Engineer: The target is a BLUF domain-containing protein from Alphaproteobacteria: MSMIQLIYASRPFGFDEAMLNGILMDARRCNARDDITGALICRADLYLQLLEGPQAAVDATFARISDDHRHLDLRLLSRREVTKRLFPDWTMRDDPARSWMWSQQEVTAGAVERATAAEAVAIFERLAGEPTG

The starting design is a 94-residue minibinder: SYKEKAKKLIEELAEYKEYADEKEAYKKAEAMPKGKERKYALNIIDKVKNYSAEELKEKLKESLSSLKDEEDLKLALEAIEKILEFLKEEKKKQ

Computed backbone of the complex, before any changes:
């Protein structure tokens, strides 16, 4: 059975912890239901998210996320078939941004718009290799 | 200027937040055409619901400051104006 992996970027309309918590709660509930796993990297100017699971479920979830008013400027960075999950134990792991990810200045200069799929995948592969927490 | 308009609208919205009928506010915003303005309106209503008047002012200032171009700022301010108009009508019912 094939799985797909989606990686996308978006941003908050100003950082808002209550909205982030709502996003995480909804994501964990829906992902558990739909056999989706993933991770969210969050920073005041950037959300990066990975979803992995059955193709129909992941595509439907991404469509719902596109209409979600709690984030702006959605941009798909990568969509690929995979045989193995990066975050198999997480309905949605949440992580702060790391210093090795794009800086705020780089994002302002267009790093997200210029990102290749390989760069997006590398970010999450590196994150998945770190200890949790 | 948009900067002065934003300051005035933020202050007014905080002043009128207590008149929000949350269900009706969401209903009004959900009826808007899909697009950025609708997203701003729904997001702002969430903030009106979740924050005190003083907190709301600061959160809206942060939100408007996060916008990178003038067209987005214009749309966000229009969303605030529509919400404010609705809240003023709600006040009249009292």

Where does it sit?

Analyst: Its helices 3 and 4 face two stretches of the target, one around F13 and M19, the other around H69 and L72. All structures and shifts in binding here are computed predictions, with no measurement to confirm them.

Engineer: The opening round changes S to Y at position 63 and K to E at position 68. In helix 4, S63 touches target F13 and hydrogen-bonds to its backbone, while loop residue K68 grazes target V107 and T108. What happens?

Analyst: The pair ranks far worse, and the model finds no reliable placement for the binder. Neither change can be blamed separately.

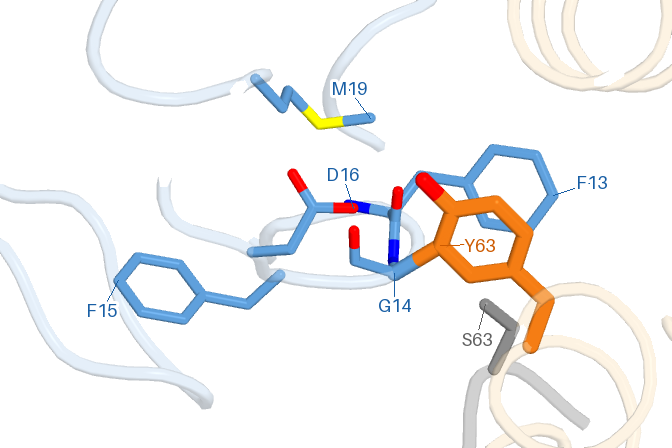
S to Y at position 63, with the old side chain gray, the new one orange, and target residues including F13 and G14 blue. Here and below, any dashes link polar atoms that lie close in one sampled model; some don't hold up in repeat predictions, and the text doesn't count them.

Engineer: What about N to P at position 43, in helix 3? N43 lies against target F13 and M19 and hydrogen-bonds to the H69 backbone.

Analyst: It is predicted to destabilize the complex greatly, leaving no dependable pose. Proline cannot donate that hydrogen bond and probably distorts the helix.

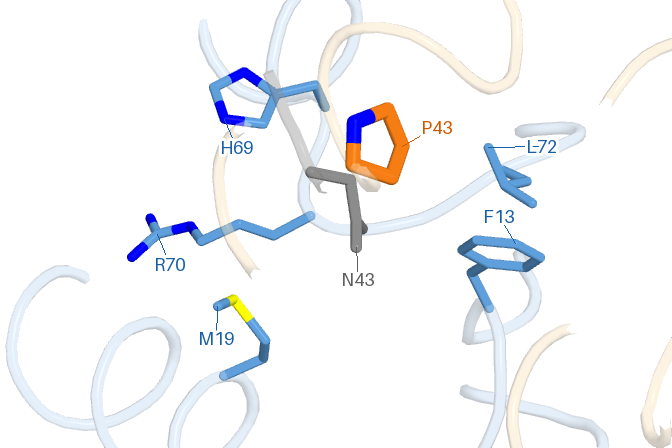
N to P at position 43, near target F13, M19 and H69.

Engineer: And Y to N at position 51? This loop tyrosine touches and hydrogen-bonds to target D16.

Analyst: The ranking hardly moves, so the parent sequence stays. N51 has no lasting contact, while binder Y40 gains a hydrogen bond to target R11 and binder K36 nears that arginine's like charge. The tyrosine's contact seems dispensable.

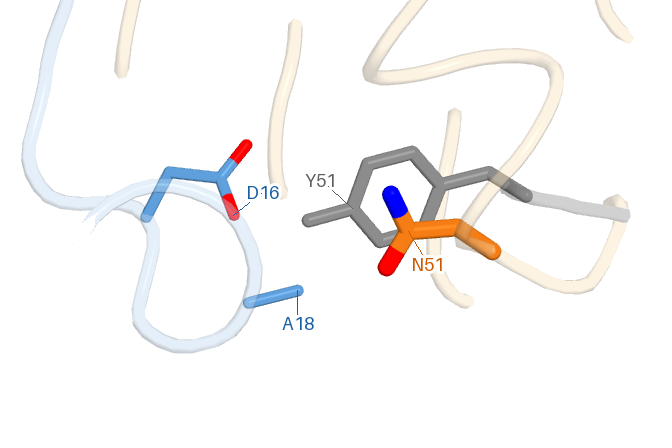
Y to N at position 51, near target D16 and A18.

Engineer: Next is D to Y at position 46, in helix 3. D46 rests on target M19 and hydrogen-bonds to H69.

Analyst: By the model, this design is much less likely to bind. No convincing pose emerges, perhaps because the ring is too large for the space.

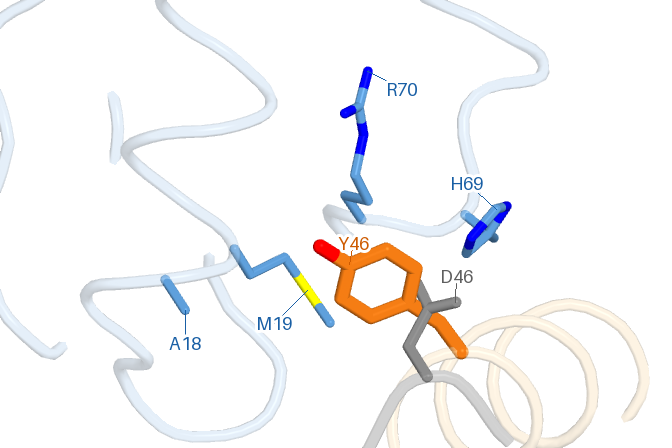
D to Y at position 46, beside target M19 and H69.

Engineer: Take Y to L at position 40 with N to F at position 43. Y40, in helix 3, covers target F13 and L72, and N43 bonds to the target's H69 backbone.

Analyst: Together they rank far worse, without a trustworthy pose. Phenylalanine cannot make that bond, but this round alone doesn't separate the changes.

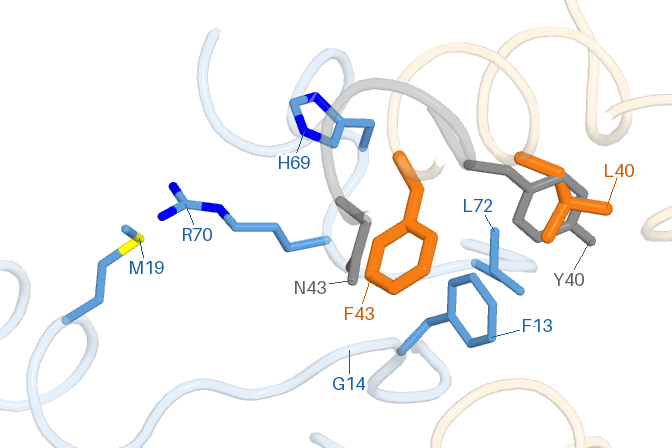
Y to L at position 40 and N to F at position 43, with target F13, H69 and L72.

Engineer: And Y to L at position 40 alone, replacing the ring against target F13 and L72?

Analyst: That is predicted to stabilize the complex, and it becomes the parent sequence. Leucine keeps both contacts, perhaps fitting the hydrophobic patch more easily. The binder's S66 backbone gains a hydrogen bond to target R11, and its K68 a salt bridge to target D73. This points to F43 as the previous round's problem.

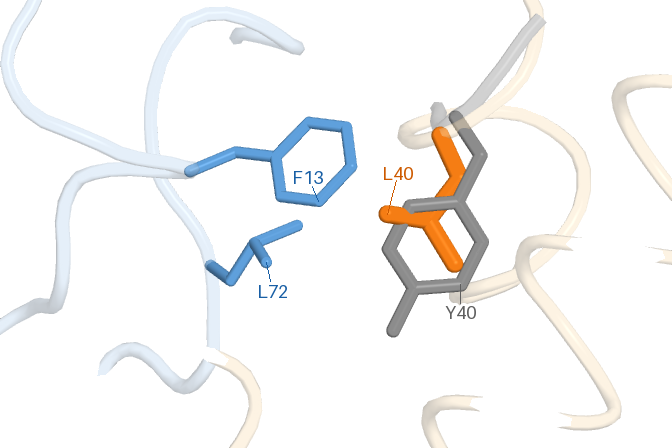
Y to L at position 40, against target F13 and L72.

Engineer: What does K to W at position 68 do, given the lysine's salt bridge to target D73?

Analyst: It is expected to reduce affinity. Tryptophan only brushes target R11 and D45, and binder N43 and S66 each lose a hydrogen bond. New packing elsewhere apparently cannot replace those bonds and the charge pair.

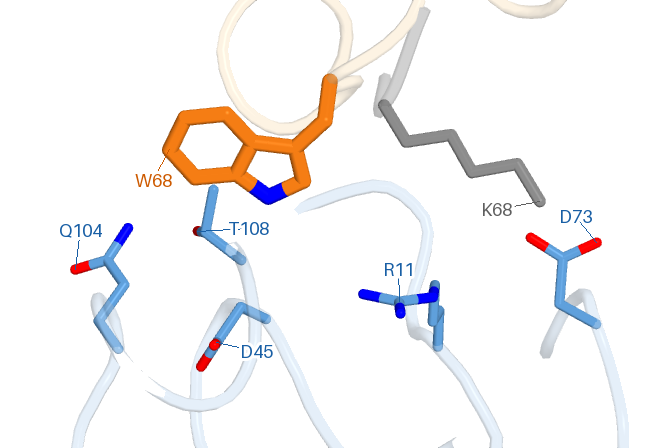
K to W at position 68, near target R11, D45 and D73.

Engineer: How about L to K at position 40, where leucine meets target F13 and L72?

Analyst: It ranks far worse. The binder sits differently, and K40 holds no steady contact. A charged side chain probably suits that hydrophobic patch poorly.

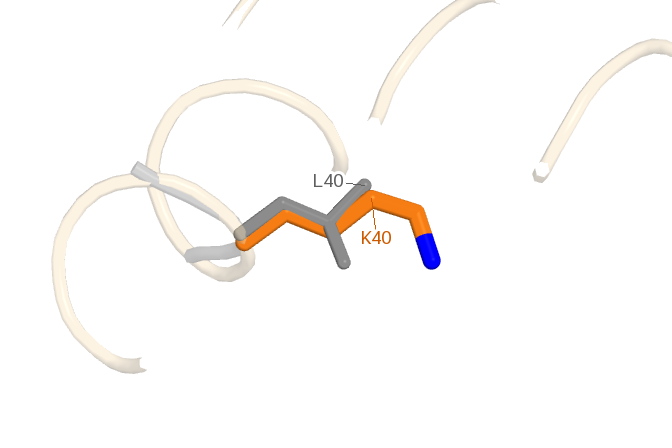
L to K at position 40, with the parent binder overlaid and no target residues drawn.

Engineer: This round pairs D to Y at position 46 with S to L at position 63. D46 hydrogen-bonds to target H69, and S63 to the target's F13 backbone.

Analyst: The model makes binding much less likely and offers no reliable pose. Y46 was already damaging alone in the starting design, so leucine's share is unknown.

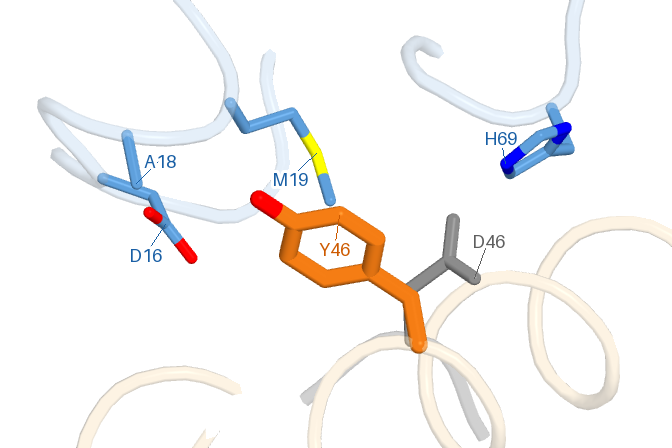
D to Y at position 46, near target D16, M19 and H69.

Engineer: Now N to Q at position 43 with S to G at position 63. Both old residues touch target F13, and they bond to the target backbone at H69 and F13, respectively.

Analyst: The pair is expected to enhance affinity, and both enter the parent sequence. Q43 keeps the backbone bond and touches target M19, H69 and R70. G63 makes little contact, and binder K47 now leans on target F13. A longer amide or extra room may help, but neither change is isolated.

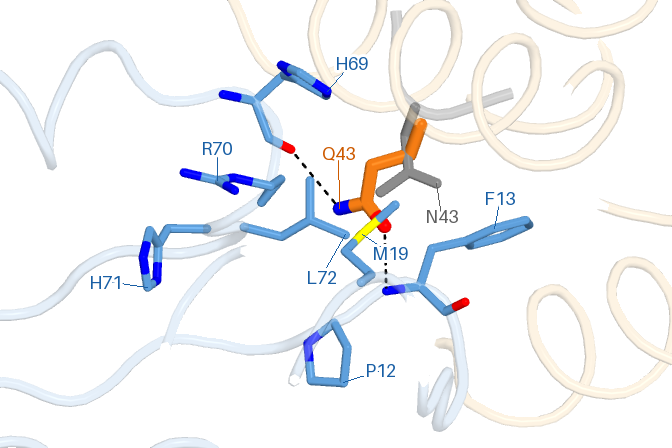
N to Q at position 43, among target F13, M19, H69 and R70.

Engineer: What of G to W at position 63? Glycine only skims target F13 and G14.

Analyst: A large destabilization is predicted. Tryptophan reaches target G14 and F15, but the binder shifts. Its K36 loses a salt bridge to target D73, and its K39 loses bonds to the target backbone at S66 and D68. Bulk here probably pushes the binder out of place.

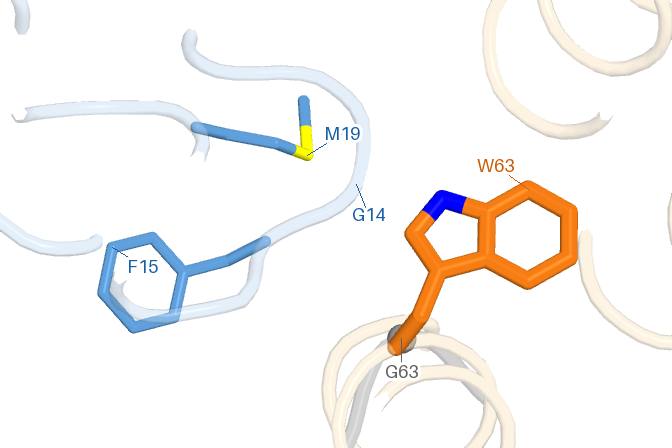
G to W at position 63, with the parent binder overlaid, near target G14, F15 and M19.

Engineer: Consider L to I at position 40 with Q to L at position 43. L40 contacts target F13 and L72, and Q43 bonds to the target's H69 backbone.

Analyst: This ranks worse. I40 keeps both contacts and L43 packs broadly, from target F13 to L72, but cannot make the hydrogen bond. Binder K39 also loses its bond to the target's H71 backbone. Those losses may matter, though isoleucine could contribute.

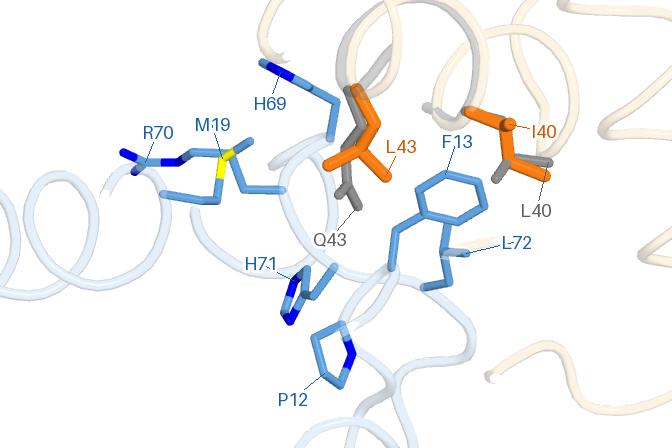
L to I at position 40 and Q to L at position 43, with target F13, H69 and L72.

Engineer: And D to S at position 46, where aspartate touches target M19 and bonds to H69?

Analyst: Predicted affinity is about level, so D46 stays. Serine scarcely reaches either residue. Binder K59 gains a bond to the target's F15 backbone, and Q43 leaves target R70. The aspartate's bond looks optional, suggesting that tyrosine's trouble here is size.

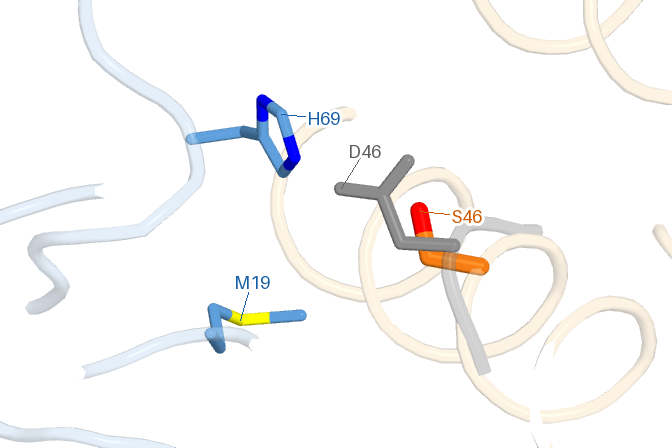
D to S at position 46, beside target M19 and H69.

Engineer: Next is I to V at position 44, in helix 3. Isoleucine presses against target F13.

Analyst: Valine ranks better and joins the parent sequence. It has only faint contact with target F13, and trimming it may let neighbors settle around that ring. Binder K59 gains the bond to target F15 and Q43 leaves target R70, but both also occur in the previous, neutral round, so the contacts don't explain the gain.

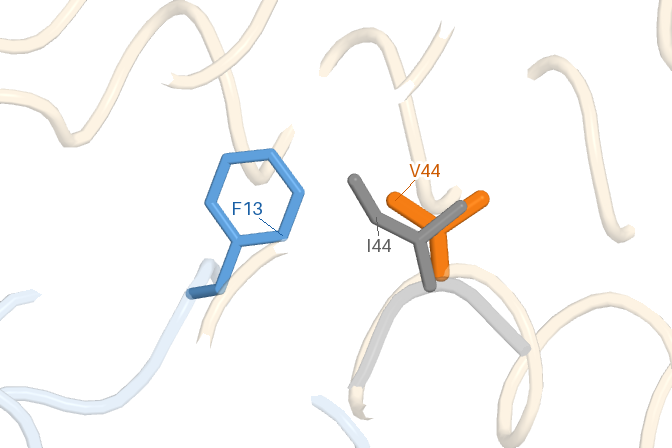
I to V at position 44, beside target F13.

Engineer: What about L to G at position 40, again facing target F13 and L72?

Analyst: Binding becomes far less likely, by the model. Glycine has no stable contact, and the binder adopts another pose. The patch appears to need a hydrophobic side chain, and glycine may also loosen the helix.

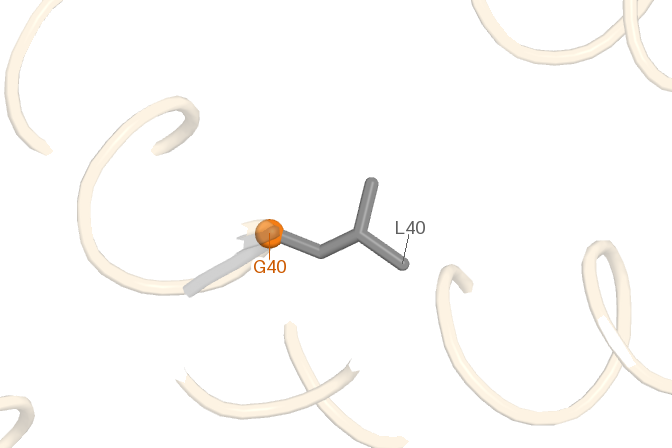
L to G at position 40, with the parent binder overlaid and no target residues drawn.

Engineer: Then K to T at position 39 with S to E at position 66. K39, in helix 3, touches target H69 and L72 and bonds to the target backbone at S66, D68 and H71. The binder's own S66, in helix 4, bonds to target R11 and G14.

Analyst: Affinity is expected to fall sharply. T39 keeps the packing without the hydrogen bonds. E66 retains target R11 and trades G14 for Q104, while binder Q43 gains a bond to the target's F13 backbone. The lost bonds or threonine's weaker helix preference could be responsible.

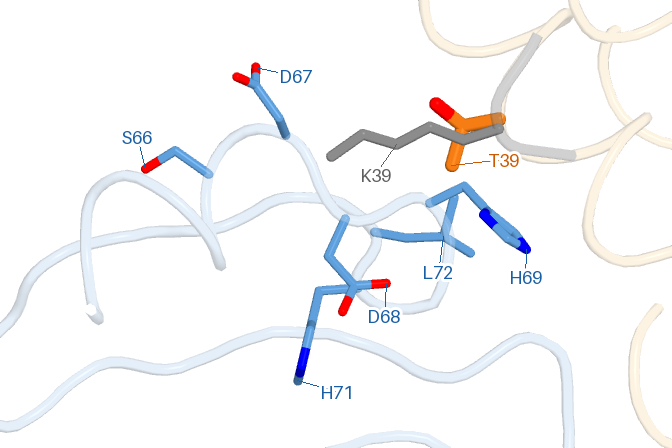
K to T at position 39, near target S66, D68, H69 and H71.

Engineer: What happens with L to K at position 40 plus V to M at position 44? L40 lies against target F13 and L72, and V44 just grazes F13.

Analyst: The design ranks far worse. The binder takes up a different pose, in which neither new residue keeps a lasting contact with the target. Lysine alone has a similar effect in an earlier parent sequence, so a charge on the hydrophobic patch is the likely cause, and methionine's part is unknown.

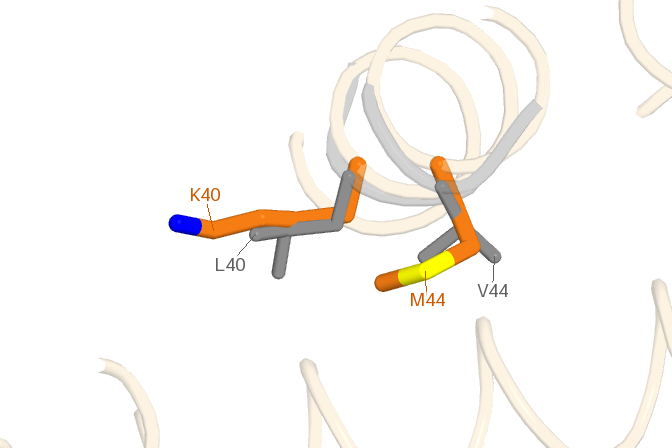
L to K at position 40 and V to M at position 44, with the parent binder overlaid and no target residues drawn.

Engineer: And K to N at position 39, where lysine touches target H69 and L72 and bonds to the target backbone at S66, D68 and H71?

Analyst: It ranks about the same, and the parent sequence keeps lysine. N39 touches only target H69, while binder Y51 picks up target A18. Losing lysine's backbone bonds therefore seems insufficient to explain the round with T39 and E66.

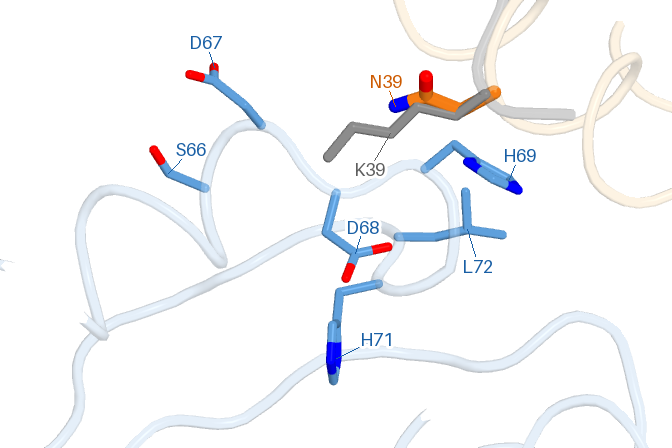
K to N at position 39, near target D68, H69 and L72.

Engineer: How about K to H at position 34 with Q to H at position 43? Loop residue K34 has no steady contact in this parent sequence. Q43 touches target F13, M19 and H69 and bonds to the H69 backbone.

Analyst: The pair is predicted to destabilize the complex strongly. H34 also lacks a partner, while H43 keeps glutamine's contacts, including the bond, and adds target R70 and L72. The contacts don't account for the drop, and neither change is isolated.

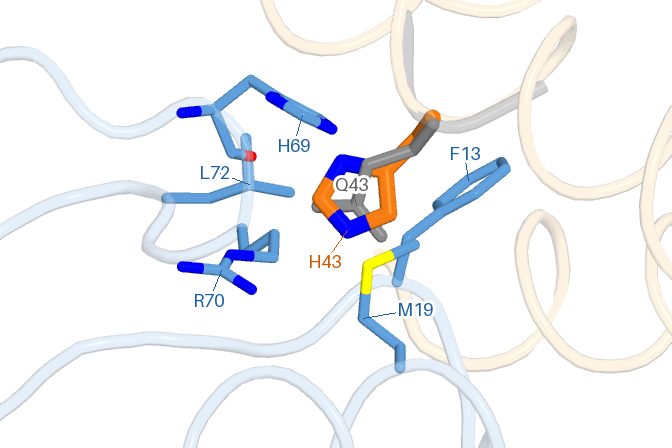
Q to H at position 43, among target F13, M19, H69, R70 and L72.

Engineer: Which design is best overall?

Analyst: The one carrying L40, Q43, V44 and G63, which ranks far better than the start and has a confidently predicted interface: SYKEKAKKLIEELAEYKEYADEKEAYKKAEAMPKGKERKLALQVIDKVKNYSAEELKEKLKEGLSSLKDEEDLKLALEAIEKILEFLKEEKKKQ

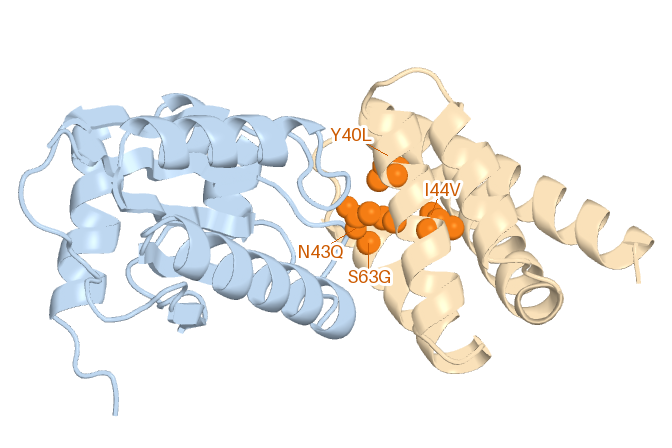
The final complex, with the target pale blue, the binder pale orange, and side chains that differ from the start as orange spheres.

Engineer: What does this target want from a binder?

Analyst: The predictions favor compact packing around target F13, supplied by binder L40, Q43, K47, L64, L67 and A76. Position 40 wants a hydrophobic side chain against target F13 and L72, with leucine ahead of tyrosine, and lysine and glycine far behind. Position 43 does best with an amide that bonds to the target's H69 backbone. Proline and phenylalanine there are disfavored, as are the paired changes containing leucine or histidine.

The model also prefers valine to isoleucine at 44, a small residue at 63, and lysine over tryptophan at 68, opposite target D73. It tolerates asparagine at 39 or 51 and serine at 46, so not every hydrogen bond appears essential. Large rings at 46 and 63 are best avoided, and added contacts alone do not promise better predicted binding.